The binder covered a surface of a periplasmic protein from Helicobacter where several helices meet a loop rich in glycine and proline. The helices offered aromatic side chains among lysines and arginines, while the loop offered exposed backbone.

The target sequence was: MCTGLLAESNPFESKSDKELIDMAGKVVPNQVPDYKMELYKRTKKMKPEQRKKFYEKVMASADKNTANMTMEDFGKRMEAIHAAMKARIAKMTRAQFKASGLFWDRGPHGPGCPCDHGPHGDHKPPHPHD

The binder, an antibody Fv, began as: VH: EVQLVQSGAEVKKPGESLKISCKGSGYGDDDPLTGWVRQMPGKGLEWMGIINFFGFMARYSPSFQGQVTISADKSISTAYLQWSSLKASDTAMYYCARISIEIVGGDVFQYWGQGTLVTVSS VL: QSVLTQPPSVSGAPGQRVTISCTGSSSLTRKMDDVHWYQQLPGTAPKLLIYGNKNRPSGVPDRFSGSKSGTSASLAITGLQSEDEADYYCQSEDYFLGLFVFGGGTKLTVL

Structure prediction before any mutation:
């Protein structure tokens, strides 16, 4: 039986949309599952175009907020987030997982992925040397 | 039953643009996570990137960042892979694949399209 | 360069057991995450064979089995048949780098 795992006591429920966007990339890793579930809850009510723009702002904010992290510290952050996500999902029923929205952010990276910002820190495509 | 049907084979010249498609069916209103995988002639599988149909966030392998664009059209359940300027080295088989929502605990490609052969030669 | 290393080829006679290894490189920084296996028959798309290290999807015979220990995973095929001749790929995630990774592939030849 899964008690207290429903969205009733999500600590991000009281945040404004602006606050949620501004804190992207700064959320403590153990809280990232709740943060992503709140983002999903708000954005599933939006029209697709609004939802796309919202997540673009989240990604831009996360990029800004992590830009000065060393690659080592960023890697440690990603490992901690991965561990927190895996632990949270392992406690969910299949129905809870589908309702949580965490499926959409399970790929190699969620919002604020630094892979686009690796050693280059720049959005321009790599130049071929040939 | 989940099915992924890709657009047909393409023969192109270097410098030309191309957009190939992967249309899915059988997964209802919950849009899937769809990935693209390249297989060069006689070579292994290479993950290129993935897109979700919810927020349309595309993510790329570093080897493919800036080389291709992954996009989606939710209204027709279709993902796209596109090049602005093809190179001979883009000659390969391209697969789309869907990460299963039903398999919890792993990002596994449960469903695969039939592949799209892209040939780029002068 | 693959962060998951597989032997390029293995072979066995009909009825025998073969194993295919999948070893995480040092660039997989902590532990190897769950490993999945795909079979690619000649001229076809890959097919999911094993997921989550050891689980078989519906329709996959029980002579295919998977295991994982530390940074190494293994696919075992018992009762080898000629139709098992295919390429086999392992797949995992490098969550430090945020990448899906495929092994380089193993060609299985049935003698």
């Amino acid at each position: 039986m899964c008690t207290g795992l429903l969205a009733e006591s999500n600590p991000f429920e009281s945040k404004s949309d602006k606050e949620l966007i501004d804190m992207a990339g700064k959320v403590v890793p153990n809280q990232v599952p709740d943060y992503k579930m709140e983002l999903y809850k708000r954005t599933k009510k939006m029209k697709p175009e609004q939802r796309k723009k919202f997540y673009e702002k989240v990604m831009a904010s996360a990029d800004k907020n992590t830009a000065n992290m060393t690659m080592e510290d960023f890697g440690k952050r990603m490992e901690a987030i991965h561990a927190a996500m895996k632990a949270r999902i392992a406690k969910m029923t299949r129905a809870q997982f589908k309702a949580s929205g965490l499926f959409w952010d399970r790929g190699p990276h969620g919002p604020g992925c630094p892979c686009d910002h690796g050693p280059h820190g720049d959005h321009k495509p790599p130049h071929p040397h040939d | 039953e989940v099915q992924l049907v890709q657009s047909g084979a393409e023969v192109k010249k270097p410098g030309e643009s191309l957009k190939i498609s992967c249309k899915g069916s059988g997964y209802g209103d919950d849009d899937p996570l769809t990935g693209w995988v390249r297989q060069m002639p006689g070579k292994g599988l290479e993950w290129m990137g993935i897109i979700n149909f919810f927020g349309f966030m595309a993510r790329y392998s570093p080897s493919f960042q800036g080389q291709v664009t992954i996009s989606a059209d939710k209204s027709i359940s279709t993902a796209y892979l596109q090049w602005s300027s093809l190179k001979a080295s883009d000659t390969a088989m391209y697969y789309c694949a869907r990460i299963s929502i039903e398999i919890v605990g792993g990002d596994v490609f449960q469903y695969w399209g039939q592949g799209t052969l892209v040939t780029v030669s002068s | 360069q693959s962060v998951l290393t597989q032997p390029p080829s293995v072979s066995g006679a009909p009825g025998q057991r073969v194993t295919i290894s999948c070893t995480g490189s040092s660039s997989l920084t902590r532990k190897m995450d769950d490993v999945h296996w795909y079979q690619q028959l000649p001229g076809t798309a890959p097919k999911l064979l094993i997921y989550g290290n050891k689980n078989r999807p519906s329709g996959v015979p029980d002579r295919f089995s998977g295991s994982k220990s530390g940074t190494s995973a293994s696919l075992a095929i018992t009762g080898l048949q000629s139709e098992d001749e295919a390429d086999y790929y392992c797949q995992s995630e490098d969550y430090f780098l945020g990448l899906f990774v495929f092994g380089g592939g193993t060609k299985l030849t049935v003698l």

Every statement about binding here traces back to a prediction, and structures and outcomes alike were computed rather than measured. Binder residues carry the prefix H: for the heavy chain or L: for the light chain, and target residues carry none. Numbering runs sequentially along each chain, not by an antibody scheme. Each candidate was made from the working design, the best up to that point, and compared with it.

## Candidate 1: L:Y95T

The substitution L:Y95T, in CDR-L3, left predicted binding about the same. Tyrosine had rested against the helix residues E79 and H82, whereas the shorter threonine reached only H82. The contact with E79 therefore seemed dispensable. The starting sequence remained the working design.

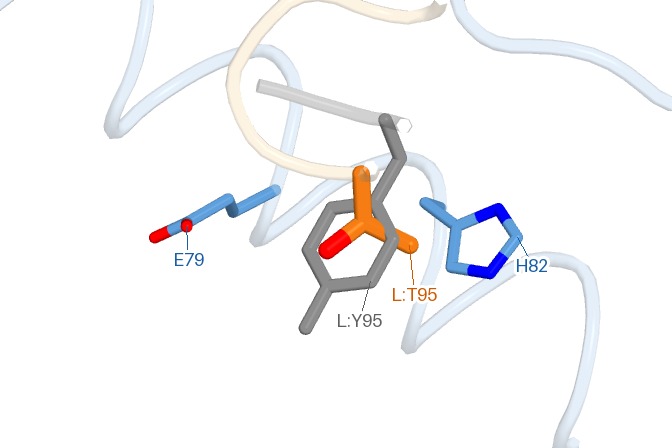
L:Y95T beside E79 and H82, with the old side chain gray, the new one orange and target residues blue. The close-ups each come from a single predicted structure, whose polar contacts are dashed; the text goes by what most predictions agree on, which may be fewer bonds.

## Candidate 2: H:L33N

In CDR-H1, H:L33N was predicted to improve binding and was carried forward. Leucine had only grazed F103 and W104. Asparagine lay against W104 and hydrogen-bonded to its backbone, which a hydrocarbon side chain cannot do, and this probably explained the gain. As the binder shifted, the backbone of L:Y95 also bonded to H109, while H:I101 left K98.

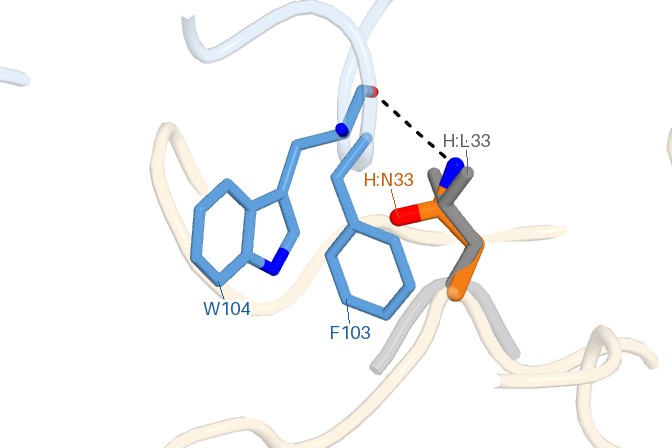
H:L33N with the target's F103 and W104.

## Candidate 3: H:T34I and H:F54Y

Together, H:T34I and H:F54Y were predicted to be harmless but no help, and were not kept. Neither residue at H:34 made lasting contact with the target. In CDR-H2, H:F54 had nestled among Y40, T43, K44, R51, Y55 and W104. Tyrosine preserved most of that packing and added hydrogen bonds to T43 and the backbones of Y40 and K44. The contacts did not explain why these bonds brought no net gain.

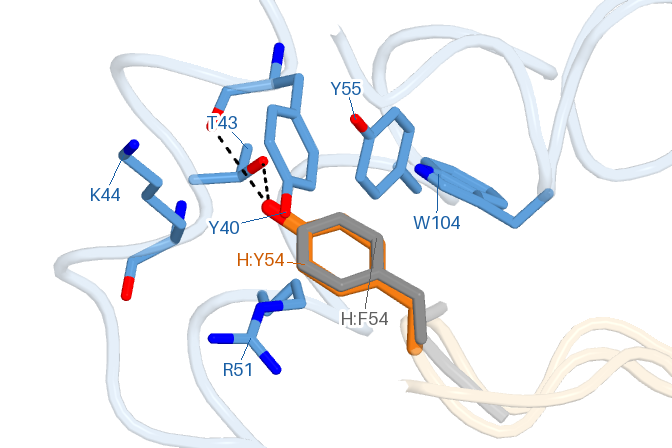
H:F54Y among Y40, T43, K44, R51, Y55 and W104.

## Candidate 4: L:Y95L

With L:Y95L, predicted binding was essentially unchanged. Leucine gave up the tyrosine's contact with P108 but retained E79, H82 and the backbone hydrogen bond to H109. Like threonine before it, it suggested that this position did not need an aromatic ring. The working design kept tyrosine.

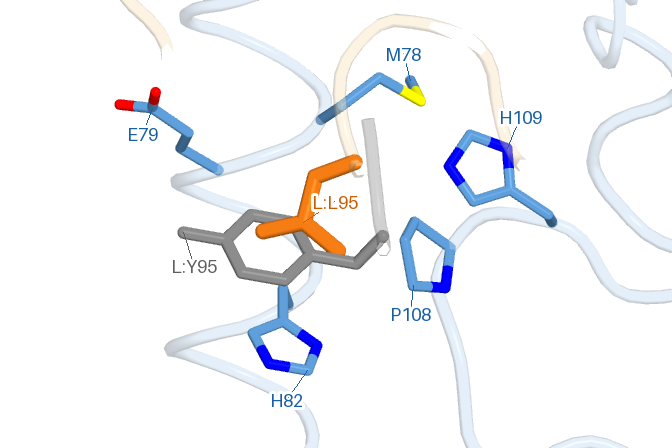
L:Y95L near E79, H82, P108 and H109.

## Candidate 5: H:F54M and H:R59Y

The CDR-H2 pair H:F54M and H:R59Y ranked far lower and was discarded. Methionine still reached Y40, R51 and W104, but no longer T43, K44 or Y55. Tyrosine met the target's M59, H109 and G110, where arginine had held no steady contact, and L:Y95 lost its bond to H109. A flexible chain may have filled the ring's site poorly, though either substitution could have been responsible.

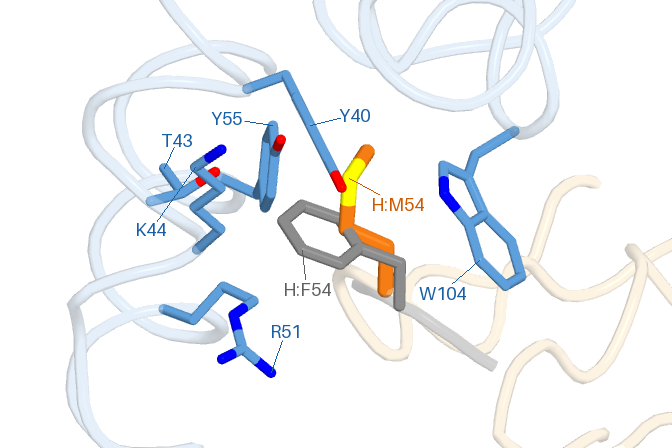
H:F54M among Y40, T43, K44, R51, Y55 and W104.

## Candidate 6: H:P32I and H:N52I

Combining H:P32I with H:N52I was predicted to impair binding severely, and neither was retained. In the working design, the CDR-H1 proline had brushed F103 and the CDR-H2 asparagine had leaned on W104. The candidate could not be placed reliably on the target, so there were no new contacts to explain the loss.

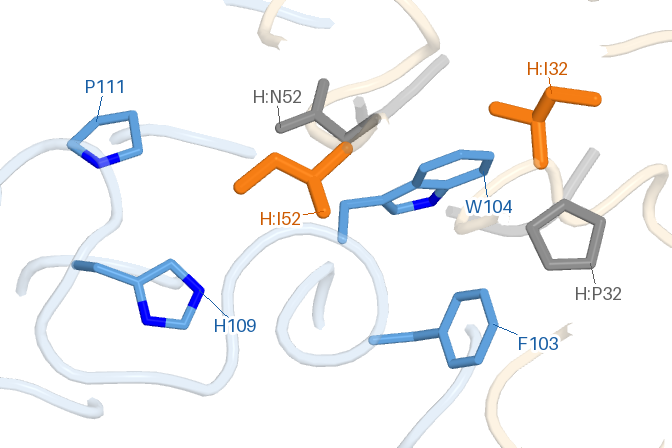
H:N52I and H:P32I with F103, W104, H109 and P111.

## Candidate 7: H:E102A

Predicted binding was reduced by H:E102A in CDR-H3, so glutamate stayed. Alanine packed against R94, which glutamate had scarcely reached. Elsewhere H:M57 and H:R59 gained contacts, but H:N52 came away from W104. That separation, or the removal of a negative charge near an arginine, may have outweighed the added packing.

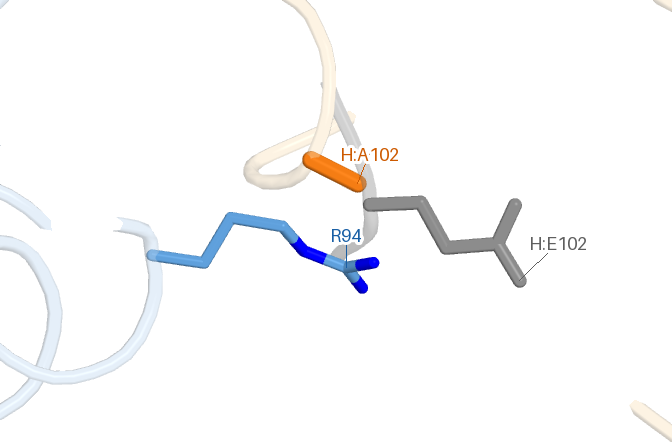
H:E102A next to the target's R94.

## Candidate 8: H:F54Y, H:D107Q and L:F96Q

The candidate bearing H:F54Y, H:D107Q and L:F96Q ranked higher and became the working design. Tyrosine kept the phenylalanine's packing partners and hydrogen-bonded to T43 and the backbone of K44. In CDR-H3, H:Q107 stayed against R106 but lacked the aspartate's salt bridge. In CDR-L3, L:Q96 released M71 and F74 while keeping G75 and the backbone bond to H109. The new hydroxyl was a plausible contributor, but it had brought no net gain in candidate 3, and no single substitution could be credited.

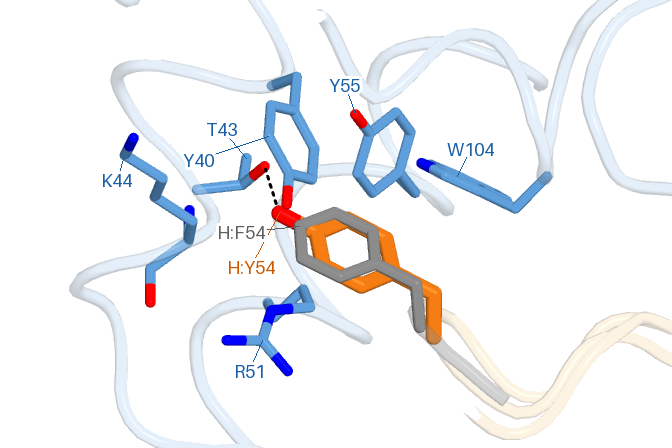
H:F54Y surrounded by Y40, T43, K44, R51, Y55 and W104.

## Candidate 9: H:N33D, H:A58D and H:R59I

As a group, H:N33D, H:A58D and H:R59I were predicted to be very harmful and were dropped. H:D33 lost the asparagine's packing and hydrogen bond at W104, perhaps because a carboxylate cannot donate a hydrogen bond as an amide can. The two CDR-H2 positions lost their faint contacts along G110 to C113, and the backbone of H:G106 let go of R106. The three effects could not be separated.

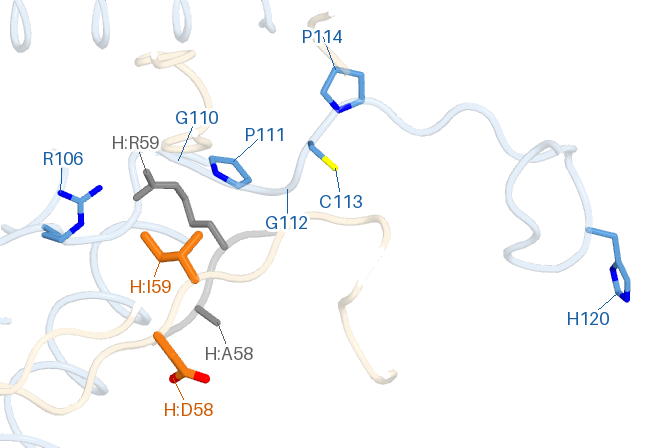
H:R59I and H:A58D near R106 and the stretch from G110 to P114.

## Candidate 10: H:N33Y and H:Q107G

With H:N33Y and H:Q107G, predicted binding was greatly reduced, and the working design stood. Tyrosine still bonded to the W104 backbone and extended to D105 and R106, while glycine surrendered most of the glutamine's contact with R106. In CDR-H2, packing against W104, K44 and P111 was lost. The larger ring may have displaced its neighbours, or glycine may have loosened CDR-H3.

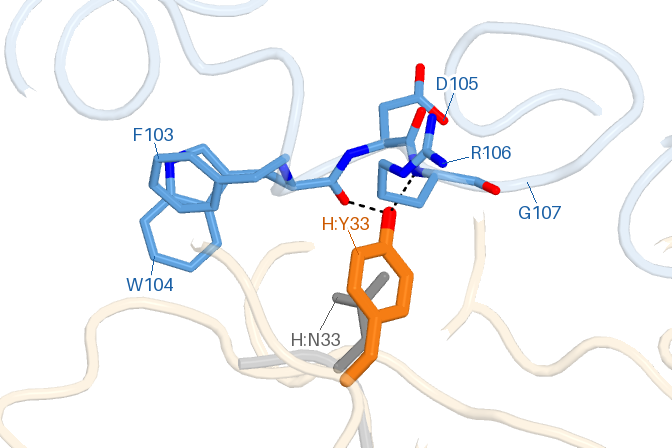
H:N33Y beside target residues F103 to G107.

## Candidate 11: H:V104G and H:Q107G

Two CDR-H3 substitutions, H:V104G and H:Q107G, ranked far lower together and were set aside. Valine had packed against I89 and F97 and bonded to R106 through its backbone, and glutamine had lain along R106. Neither glycine held the target steadily, and H:N33 lost its grip on W104. Less packing and a more flexible loop were both likely costs.

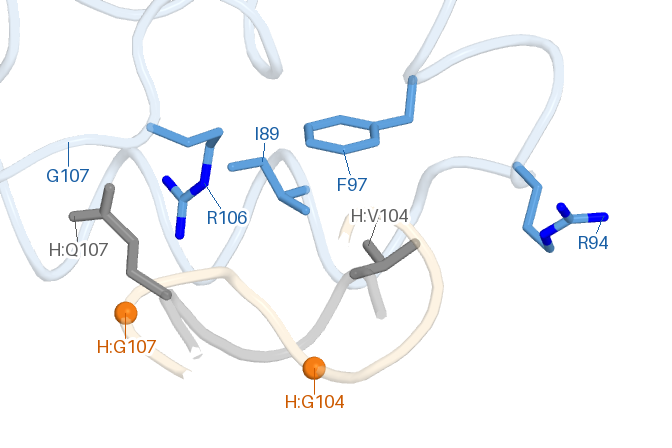
H:V104G and H:Q107G with I89, R94, F97 and R106.

## Candidate 12: H:G105S and H:Q107D

Predicted binding was improved by H:G105S with H:Q107D, and both entered the working design. Serine lightly touched R106, where glycine had made no lasting contact. Aspartate kept the glutamine's packing against R106 and restored the salt bridge, although H:V104 slipped off I89. Charge pairing was the likelier cause, but serine may also have steadied the loop.

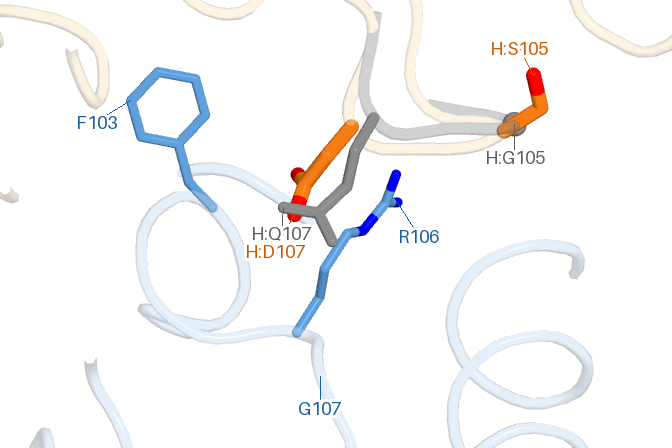
H:Q107D and H:G105S near the target's F103, R106 and G107.

## Candidate 13: H:V104I and L:D34Y

The pair H:V104I and L:D34Y was predicted to impair binding and was not adopted. Isoleucine kept F97 and exchanged R94 for I89, but lacked the valine's backbone bond to R106. In CDR-L1, tyrosine merely rested against K86, with which aspartate had formed a salt bridge. Either polar loss could have mattered, and contacts gained elsewhere apparently did not compensate.

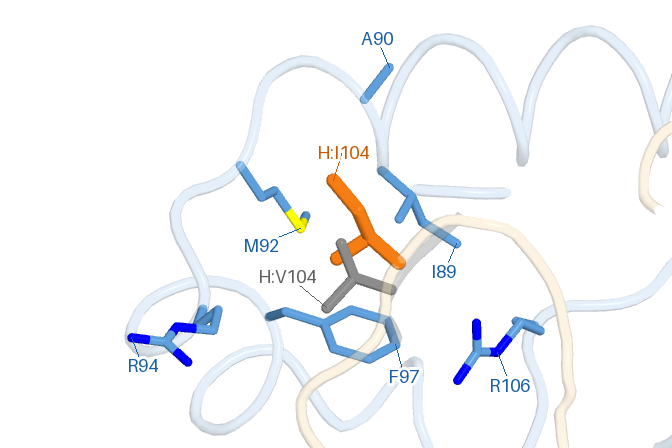
H:V104I among I89, R94, F97 and R106.

## Candidate 14: H:D107W and L:G98L

Introducing H:D107W and L:G98L sharply reduced predicted binding, so both were rejected. Tryptophan covered the target's R106 and G107 but could not form the salt bridge. Leucine touched F74, M78 and H109, yet the glycine's backbone bond to H109 vanished, as did that of L:Q96. Added hydrophobic bulk seemed a poor exchange for these polar interactions.

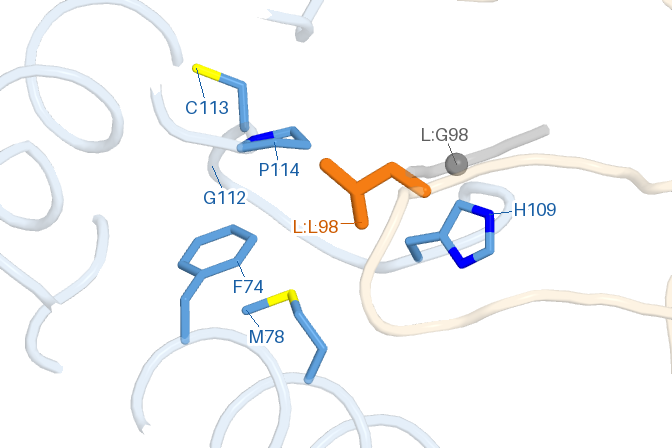
L:G98L with F74, M78 and H109.

## Candidate 15: H:R59E

On its own, H:R59E was predicted to be very harmful, and arginine was retained. Arginine had only skimmed G110, G112 and C113. Glutamate settled against H109, while L:Q96 lost its bond to that residue and both H:N33 and H:N52 stopped packing against W104. The charge reversal appeared to act indirectly, by shifting the binder on the target.

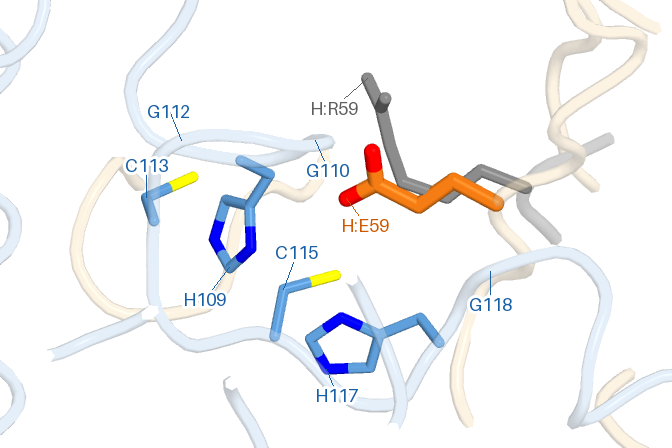
H:R59E near H109, G110, G112 and C113.

## Candidate 16: H:N52E

The H:N52E candidate ranked lower and went no further. Asparagine had sat against W104, whereas glutamate made only glancing contact with W104 and P111, and the bond from L:Q96 to H109 disappeared. The site may have preferred a compact, neutral amide, a reading compatible with the isoleucine in candidate 6.

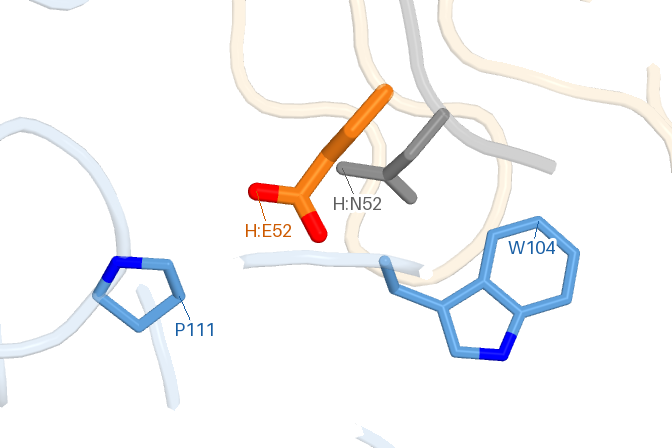
H:N52E beside W104 and P111.

## Candidate 17: H:P32F and H:R59L

Together, H:P32F and H:R59L were predicted to impair binding greatly, leaving the working design as it was. Neither proline nor phenylalanine at H:32 engaged the target steadily. Leucine traded the arginine's faint loop contacts for packing against H109 and C115. Backbone bonds from H:Y54 to R51 and from L:Q96 to H109 were lost, and H:K74 came close to the like-charged R51. This rearrangement probably mattered, but could not be assigned to either substitution.

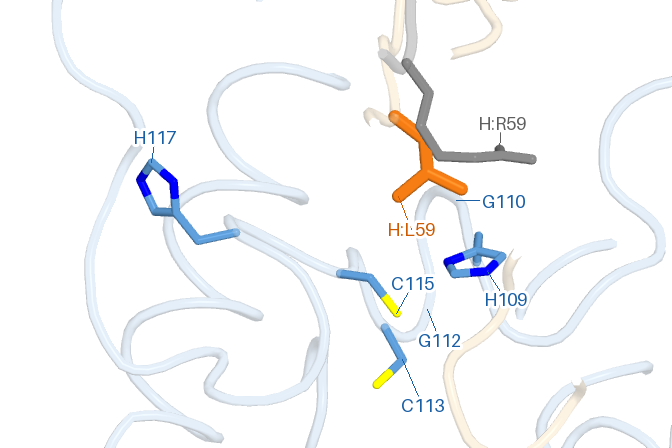
H:R59L with H109, G110, G112, C113 and C115.

## The design and its target

The best design overall was candidate 12: VH: EVQLVQSGAEVKKPGESLKISCKGSGYGDDDPNTGWVRQMPGKGLEWMGIINFYGFMARYSPSFQGQVTISADKSISTAYLQWSSLKASDTAMYYCARISIEIVSGDVFQYWGQGTLVTVSS VL: QSVLTQPPSVSGAPGQRVTISCTGSSSLTRKMDDVHWYQQLPGTAPKLLIYGNKNRPSGVPDRFSGSKSGTSASLAITGLQSEDEADYYCQSEDYQLGLFVFGGGTKLTVL

It carried H:L33N, H:F54Y, H:G105S and L:F96Q, with H:D107 back as it had begun. It ranked far higher than the start, and its interface was predicted with confidence.

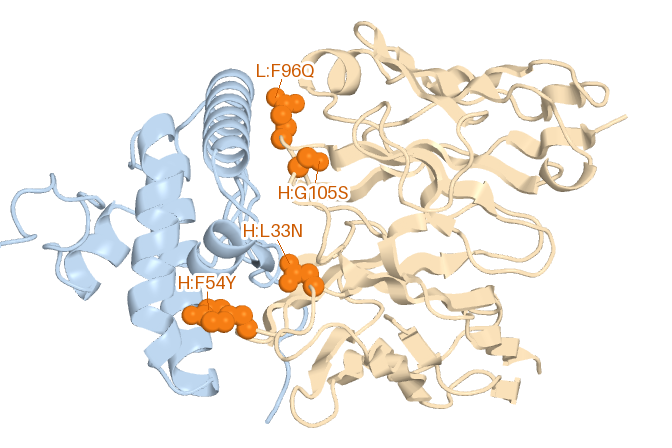
The whole final complex, with the target pale blue, the binder pale orange and side chains that differ from the start as orange spheres.

The predictions favored small, neutral amides at H:33 and H:52 against W104, and an aromatic ring at H:54 among Y40, R51 and Y55, where tyrosine could also bond to T43. In CDR-H3 they favored valine at H:104 against F97, aspartate at H:107 opposite R106, and glutamate at H:102 near R94. In the preferred light chain, L:D33 and L:D34 paired with K86, and the backbones of L:Y95, L:Q96 and L:G98 held H109, while the side chain at L:95 tolerated change.

The predictions went against every candidate that replaced H:R59, despite its sparse contacts. They also disfavored combinations that replaced H:P32, cut CDR-H3 contact residues down to glycine, or put bulky side chains in place of salt-bridging aspartates and L:G98. Extra packing was generally not worth a lost polar contact with W104, R106 or H109.